# Replacing interface residues in a minibinder against a metal-dependent hydrolase

The target is a bacterial metal-dependent hydrolase.

Target sequence: MSRFRPIDREIDFCLRRDALPAAREHFIRWYSQRGRAWLSSRVADYQSRMEAAPAGVKVQELGHRWGSCGKGDWLYFHWKAILLPARIAEYVVVHELAHLHEPHHTPAFWLRVERAMPDYAQRKAWLAEHGIDVDVL

Starting binder: NKEEAIKLVTKVLQFSVPIMLSGKSDEEKVKDIKKRLKKAGYSDSQIKAGVALLEELFEKRDKKRKKRKKYKKENPDFDAYDFLLGQ

Predicted starting complex, target first:
């Protein structure tokens, strides 16, 4: 432990064991509430431009994916997507909306993404490099 | 007290979002969270605990980066979109 002092270790241990799970639950709830409204607004903004009609938006624990286009045309977003910079989270939105037309990552899929978001490649590259920095939360 | 500890850890996690994404060095990130916690009125011992938590996030990030680097070498068609970290 790089910061060893008896009292500091005891305070640190207590905070991690007793508080961290509950604090993380509050943290997730806080971001999920705000993020659902924000993501729904972004979906509404892009869906007409992309000629898409999703059934709705859900924000939840989504395992190892930033987003998913599920059965019945529901769009799912990992709650951690809300932690991304707005322009990066918007790329996740556009990516999932494009799946309503193209279920696979074909050239047609990327053409739809590019039409809606001409700089998508920069946002995609950012997410590939830096998404890890929010996943630790 | 448990409720105060939960509030502190929650605030540290909230501050950690912009800090982890800032592109700063880890040393600068530590300085940043100290500044934010001091401005929020936390004690020196609480700030120390908050820094320790942030440093734990650095350790998790570094472990996930190593795992991702190894996975990327072993999987040439790797697509980071479907790969949240730690996976």
């Amino acid at each position: 432990m790089s910061r060893f002092r008896p009292i500091d270790r005891e305070i640190d241990f207590c905070l991690r064991r007793d508080a961290l799970p509950a604090a993380r639950e509050h943290f997730i709830r806080w971001y999920s509430q705000r993020g659902r409204a924000w993501l729904s607004s972004r979906v509404a903004d892009y869906q007409s431009r992309m000629e898409a009609a999703p059934a709705g938006v859900k924000v939840q624990e989504l395992g190892h994916r930033w987003g998913s286009c599920g059965k019945g045309d529901w769009l799912y977003f990992h709650w951690k997507a809300i932690l991304l910079p707005a322009r990066i989270a918007e790329y996740v939105v556009v990516h999932e909306l494009a799946h309503l037309h193209e279920p696979h990552h074909t050239p047609a899929f990327w053409l739809r993404v590019e039409r809606a978001m001409p700089d998508y490649a920069q946002r995609k590259a950012w997410l590939a490099e830096h998404g890890i920095d929010v996943d630790v939360l | 007290n448990k409720e105060e500890a939960i509030k502190l850890v929650t605030k540290v996690l909230q501050f950690s979002v912009p800090i982890m994404l800032s592109g700063k060095s880890d040393e600068e990130k530590v300085k940043d969270i100290k500044k934010r916690l001091k401005k929020a009125g936390y004690s020196d011992s609480q700030i120390k605990a908050g820094v320790a938590l942030l440093e734990e996030l650095f350790e998790k990030r570094d472990k996930k980066r190593k795992k991702r680097k190894k996975y990327k070498k072993e999987n040439p068609d790797f697509d980071a979109y479907d790969f949240l970290l730690g996976q």

Every structure and binding outcome here is a computed prediction, not a measurement.

## 1. L13I and Y81F

Binder L13, in helix 1, touches target R24 and F27. Binder Y81, in the tail loop, sits among target W66, Y91, V92, H95 and L127 and hydrogen-bonds to E96.

After L13I and Y81F, the binder is predicted to bind more loosely. I13 trades target R24 for A23, while F81 loses W66, V92 and the E96 bond. The missing hydroxyl may matter, but either replacement could be responsible.

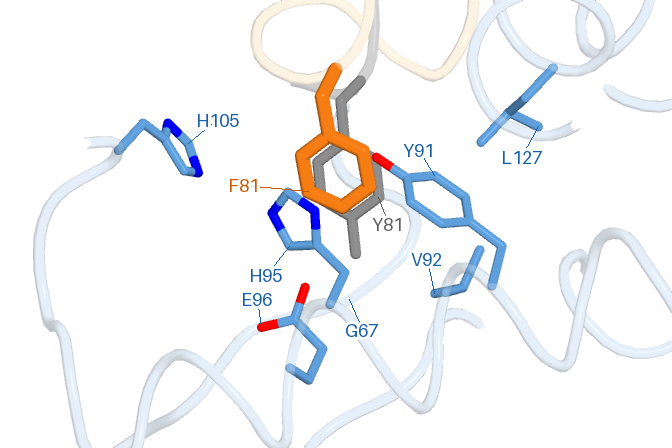
Y81F (old side chain gray, new orange) with target residues in blue, including Y91, H95 and E96. Only one of the repeated predictions is pictured each time, with dashes for its possible hydrogen bonds; the text goes by what most predictions agree on, which may be fewer bonds.

## 2. T10I and K64M

Binder T10, in helix 1, grazes target A23 and H26. Binder K64, in helix 3, lies against target I132 and V136 and forms a salt bridge with D135.

The predicted outcome is a gain in binding, so this mutant becomes the running best. I10 settles against target A23 and H26, and M64 covers I132, D135 and V136. Better nonpolar packing at one or both sites probably outweighs the lost salt bridge.

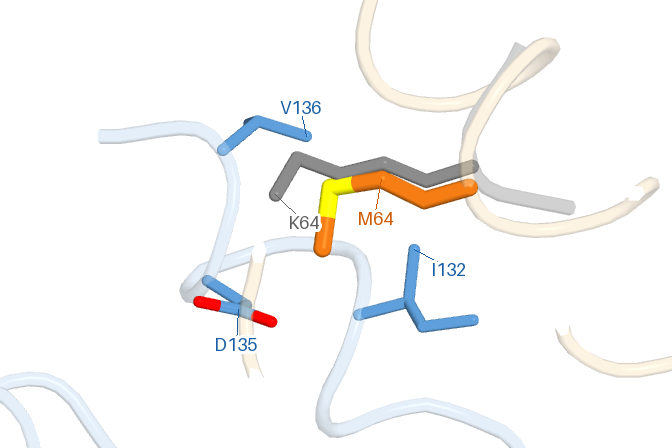
K64M with target I132, D135 and V136.

## 3. A49F and R68L

In binder helix 3, A49 touches target L15, while R68 rests on target I132 and hydrogen-bonds to the backbone of A128 and E129.

Predicted affinity drops sharply. F49 meets target R16 instead, and L68 has no lasting contact. Leucine cannot replace arginine's side-chain hydrogen bonds, and phenylalanine may be too bulky at 49.

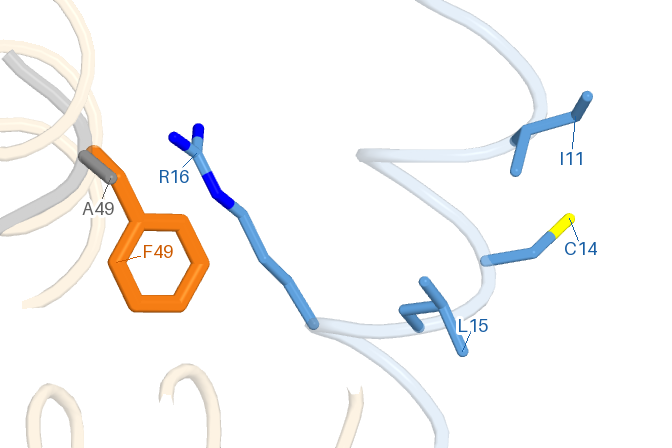
A49F with target L15 and R16.

## 4. R65A and F83W

Binder R65, in helix 3, touches target I132 and pairs with D133. The tail's F83 brushes target H64.

This mutant is predicted to be affinity-reducing. A65 only skims target I132, and W83 finds no stable partner. Losing the D133 salt bridge is a plausible cost.

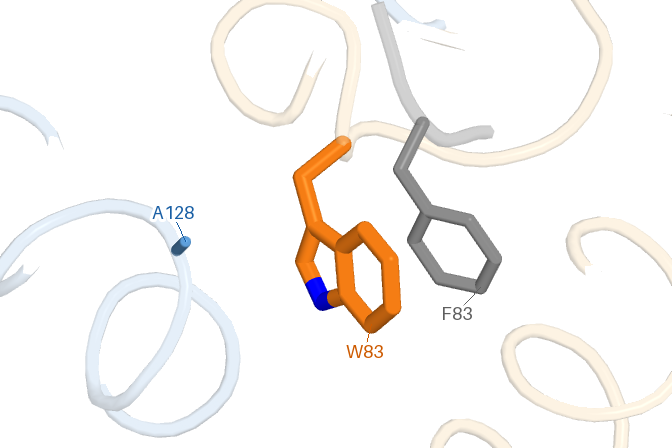
F83W with target A128.

## 5. S45H and Y81T

Binder S45, in helix 3, hydrogen-bonds to target E10, while Y81 occupies its pocket by target E96.

The modelled mutant engages the target less strongly than the running best. H45 only grazes target D8. T81 hydrogen-bonds to target Y91 and touches H95, but seems too short to fill the pocket. Binder D82 also comes near the like-charged target E96.

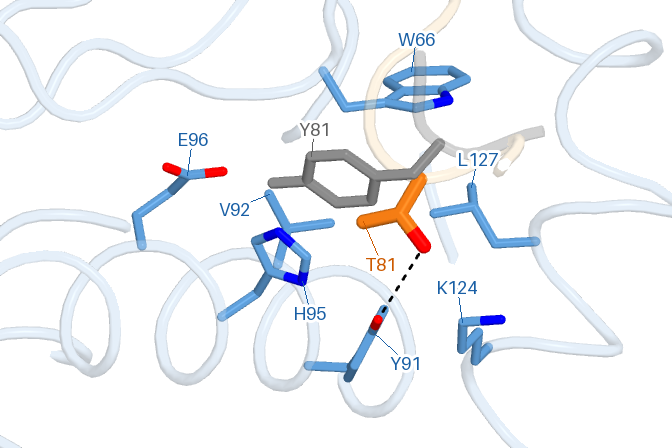
Y81T with target W66, Y91, H95 and E96.

## 6. R61Y and Y81L

Binder R61, in helix 3, skims target I132, D133 and V136. Binder Y81 reaches target W66, Y91 and E96.

This binder is expected to bind more weakly than the running best. Y61 lies against target I132 and V136, but the pose shifts, leaving L81 by target K124, L127 and A128. Leucine apparently cannot hold the tail where tyrosine does.

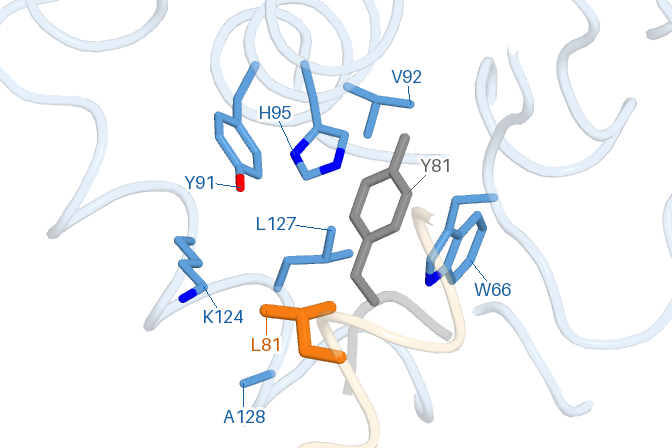
Y81L with target Y91, K124, L127 and A128.

## 7. K48Y and G86K

Binder K48, in helix 3, forms a salt bridge with target E10. The backbone of the tail's G86 hydrogen-bonds to target D135.

After both replacements, predicted binding loosens. Y48 touches target D8 and K86 brushes H64, probably poor compensation for the lost polar interactions.

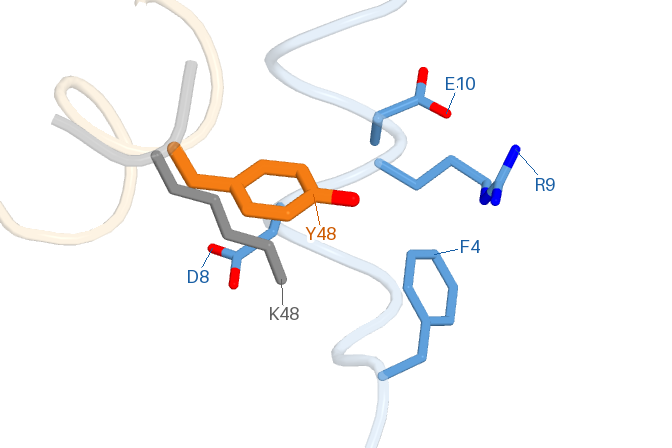
K48Y with target D8 and E10.

## 8. V9L and D62E

Binder V9, in helix 1, contacts target L15, L20 and A23. D62, in binder helix 3, has no regular target partner.

The computed outcome is no real change in binding, and neither replacement is kept. L9 touches target A19 and L20, and E62 stays unengaged. One set of nonpolar contacts seems to substitute for another.

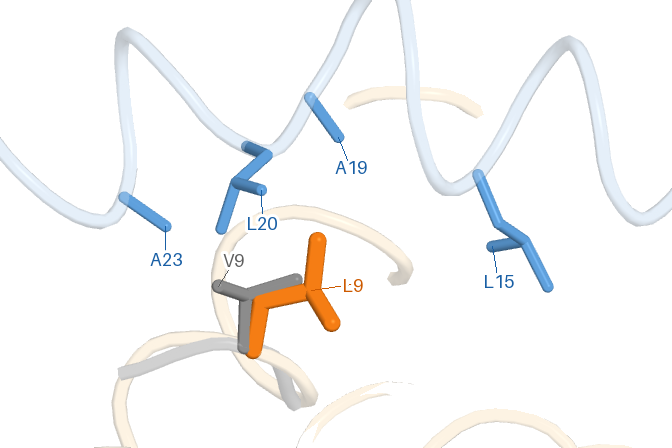
V9L with target L15, A19, L20 and A23.

## 9. Y81K and F83L

In the binder's tail, Y81 fills the pocket around target Y91, and F83 lightly touches target H64.

Predicted affinity goes down. The binder repositions, K81 makes no persistent contact, and L83 only skims target H64 and W66. Despite the acidic E96, this largely aromatic and nonpolar target pocket appears ill suited to lysine.

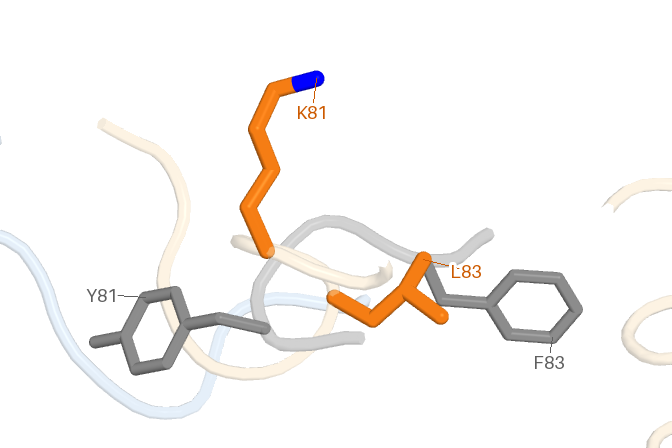
Y81K and F83L, with the old binder laid onto the new pose and no target residue close enough to draw.

## 10. R68Y and A80F

Binder R68 holds the target backbone at A128 and E129, and the tail's A80 also touches A128.

The prediction classes this mutant as affinity-reducing. Y68 grazes target A128, F80 loses steady contact, and binder Y81 loses target Y91, V92 and its E96 bond. A bulky neighbor may unseat that tyrosine.

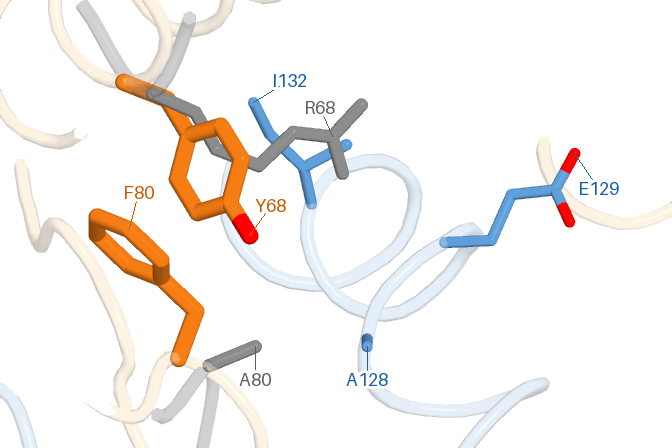
R68Y and A80F with target A128, E129 and I132.

## 11. R68Y and L85E

Binder R68 bonds to the backbone of target A128 and E129, while the tail's L85 just reaches target D135.

This mutant is predicted to engage the target less strongly than the running best. Y68 keeps only target I132. Binder E85 gains a backbone hydrogen bond to target D135 as binder G86 loses one. The missing arginine bonds are again a likely cost.

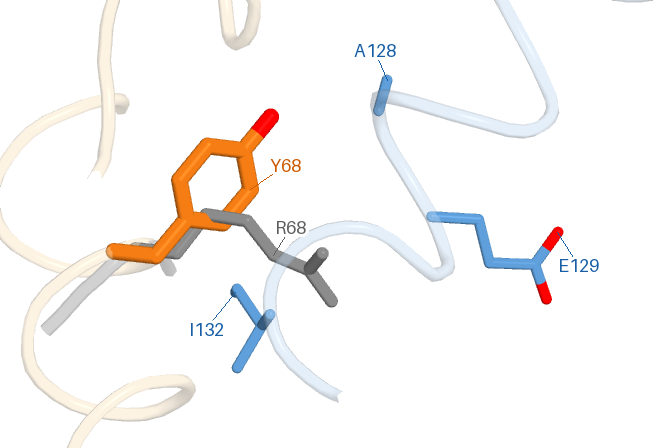
R68Y with target A128, E129 and I132.

## 12. L21Y and L57F

Binder L21, in helix 1, nestles against target P85, W126 and V134. Binder L57, in helix 3, touches target V136 and L137.

This binder is expected to bind far more weakly than the running best. Both positions keep their partners, and Y21 adds target L84 and D133. The contacts do not explain the loss, though crowding is possible.

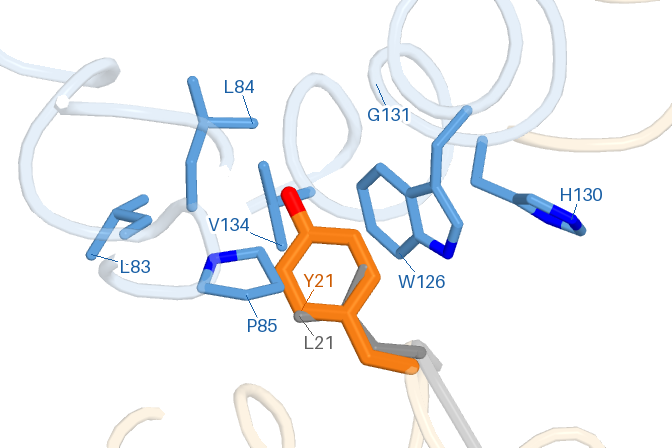
L21Y with target L84, P85, W126 and V134.

## 13. M64K and Y81H

Binder M64 covers target I132, D135 and V136, and binder Y81 bonds to target E96.

After M64K and Y81H, the modelled binder holds more loosely. K64 restores the salt bridge to target D135, but H81 contacts target H95, W110 and K124, leaving most of tyrosine's partners. A smaller polar ring is apparently no substitute, though the reversion may also contribute.

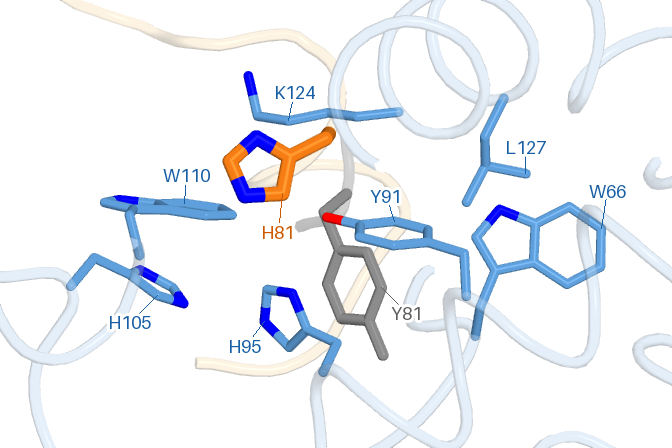
Y81H with target H95, W110 and K124.

## 14. A5M and Q14F

In binder helix 1, A5 touches target L15 and R16, and Q14 touches target F27.

The predicted outcome is a gain in binding, and both replacements join T10I and K64M in the running best. M5 adds target A19, while F14 sits among target H26, F27, W30 and Y31. A phenyl ring plausibly suits this aromatic patch, although methionine's share cannot be separated out.

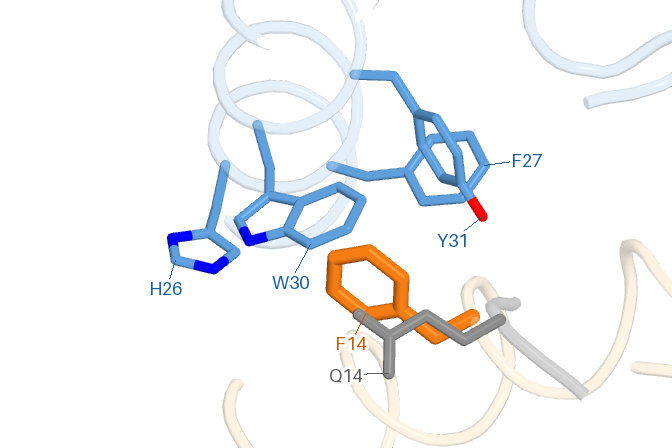
Q14F with target H26, F27, W30 and Y31.

## 15. F14Y and F83R

Binder F14 occupies that aromatic patch, and binder F83 now shares a backbone hydrogen bond with target H64.

Predicted affinity falls steeply. The pose shifts, Y14 only grazes target F27 and Y31, and R83 loses the H64 bond and brushes target R65. The patch may lack room for a hydroxyl, or the tail change may be responsible.

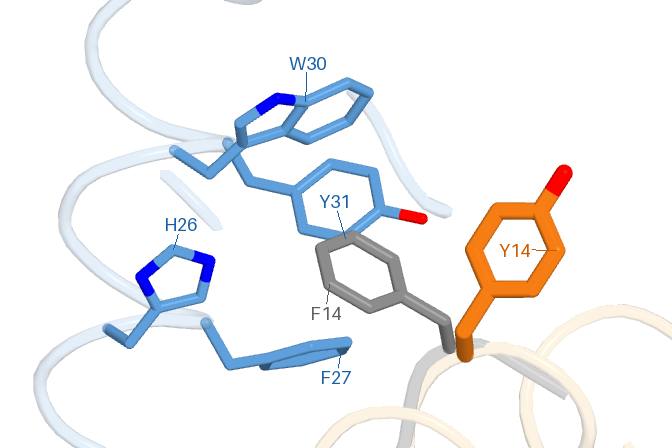
F14Y with target H26, F27, W30 and Y31.

## 16. F14L and D79P

Binder F14 contacts target H26, F27, W30 and Y31, while the tail's D79 skims target H105.

This mutant is predicted to be strongly affinity-reducing. In a shifted pose, L14 keeps only target F27 and Y31, and P79 has no lasting contact. Leucine probably covers too little of the patch, and proline may constrain the tail.

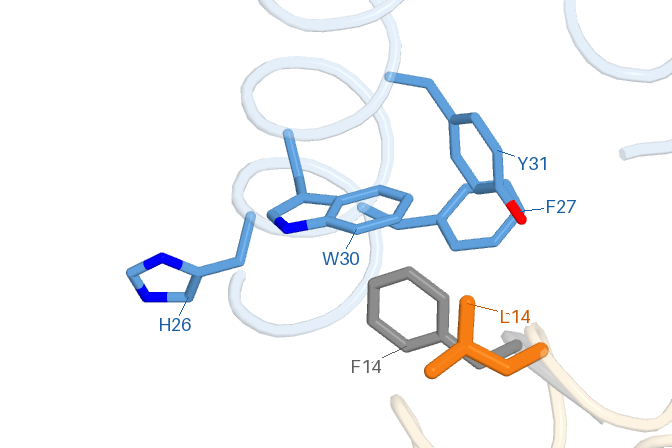
F14L with target H26, F27, W30 and Y31.

## 17. F14I and L21Y

Binder F14 spans the aromatic patch, and binder L21 touches target P85, W126 and V134.

The modelled mutant engages the target far less strongly than the running best. I14 retains only target F27, Y21 again adds target L84 and D133, and some tail contacts disappear. Lost aromatic packing and crowding at 21 could each contribute.

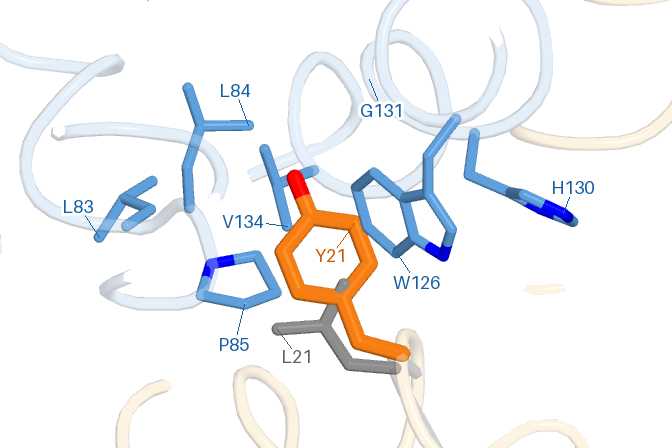
L21Y with target L84, P85, W126 and V134.

## 18. L13V and L21E

Binder L13 lies against target A23, R24 and F27, and binder L21 against target P85, W126 and V134.

This binder is expected to bind much more weakly than the running best. V13 loses steady contact, and E21 loses target W126. Valine is probably too short, and glutamate puts a charge on a nonpolar surface.

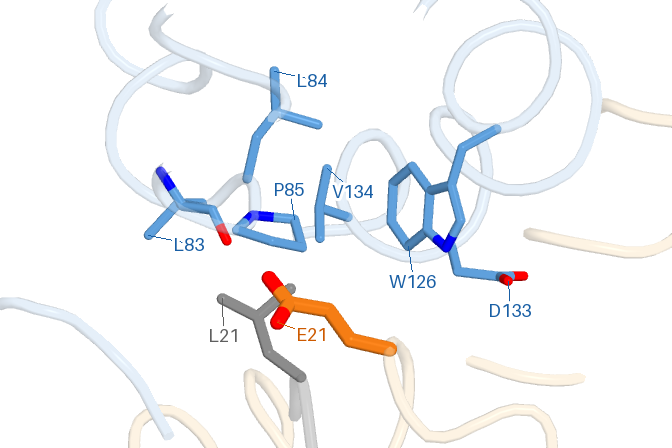
L21E with target P85, W126, D133 and V134.

## 19. I6F and L13Q

In binder helix 1, I6 touches target A19, A22 and A23, and L13 touches target A23, R24 and F27.

After I6F and L13Q, predicted binding is far looser. F6 loses target A19, Q13 loses R24, and binder F14 loses target H26. Extra bulk at 6 or polarity at 13 may disturb how the helix sits.

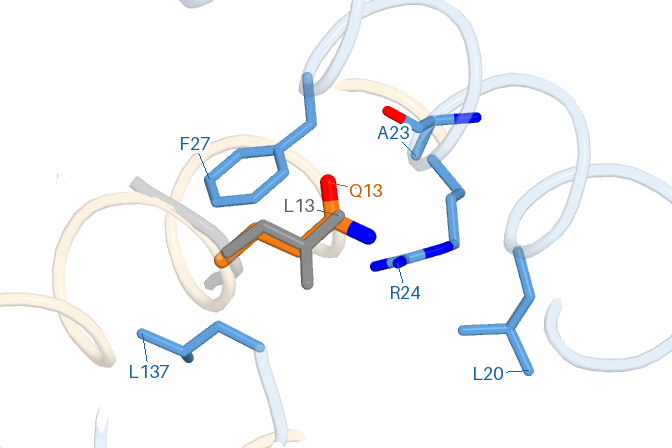
L13Q with target A23, R24 and F27.

## The best design and what the predictions favor

The overall best is mutant 14, which carries A5M, T10I, Q14F and K64M and is predicted to bind far better than the start.

Final binder: NKEEMIKLVIKVLFFSVPIMLSGKSDEEKVKDIKKRLKKAGYSDSQIKAGVALLEELFEKRDKMRKKRKKYKKENPDFDAYDFLLGQ

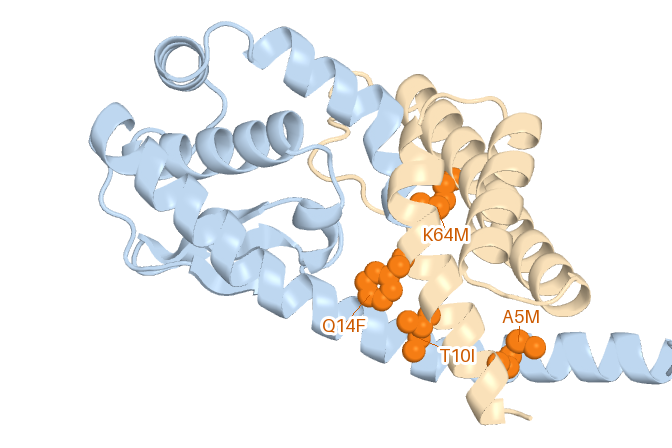
The final complex, with the target pale blue, the binder pale orange and side chains that differ from the start as orange spheres.

Because replacements came in pairs, preferences at single positions are inferences.

On binder helix 1, the predictions favor a closely fitted nonpolar face: M5, I6, I10 and L13 along the target stretch from L15 to F27, phenylalanine at 14 in the aromatic patch, and leucine at 21 against target W126. Binder position 9 appears to accept valine or leucine.

On helix 3, they favor L57 and M64 beside target V136, with arginines at 65 and 68 to reach target D133 and the backbone of A128 and E129. In the tail, they favor tyrosine at 81, which both fills its pocket and hydrogen-bonds to target E96.

They argue against adding bulk indiscriminately: mutants with aromatic rings at binder positions 6, 21, 49, 57, 68 or 80 all fare worse. They also disfavor shortening or adding polarity at 13, charging 21, and every tested substitute for F14 or Y81.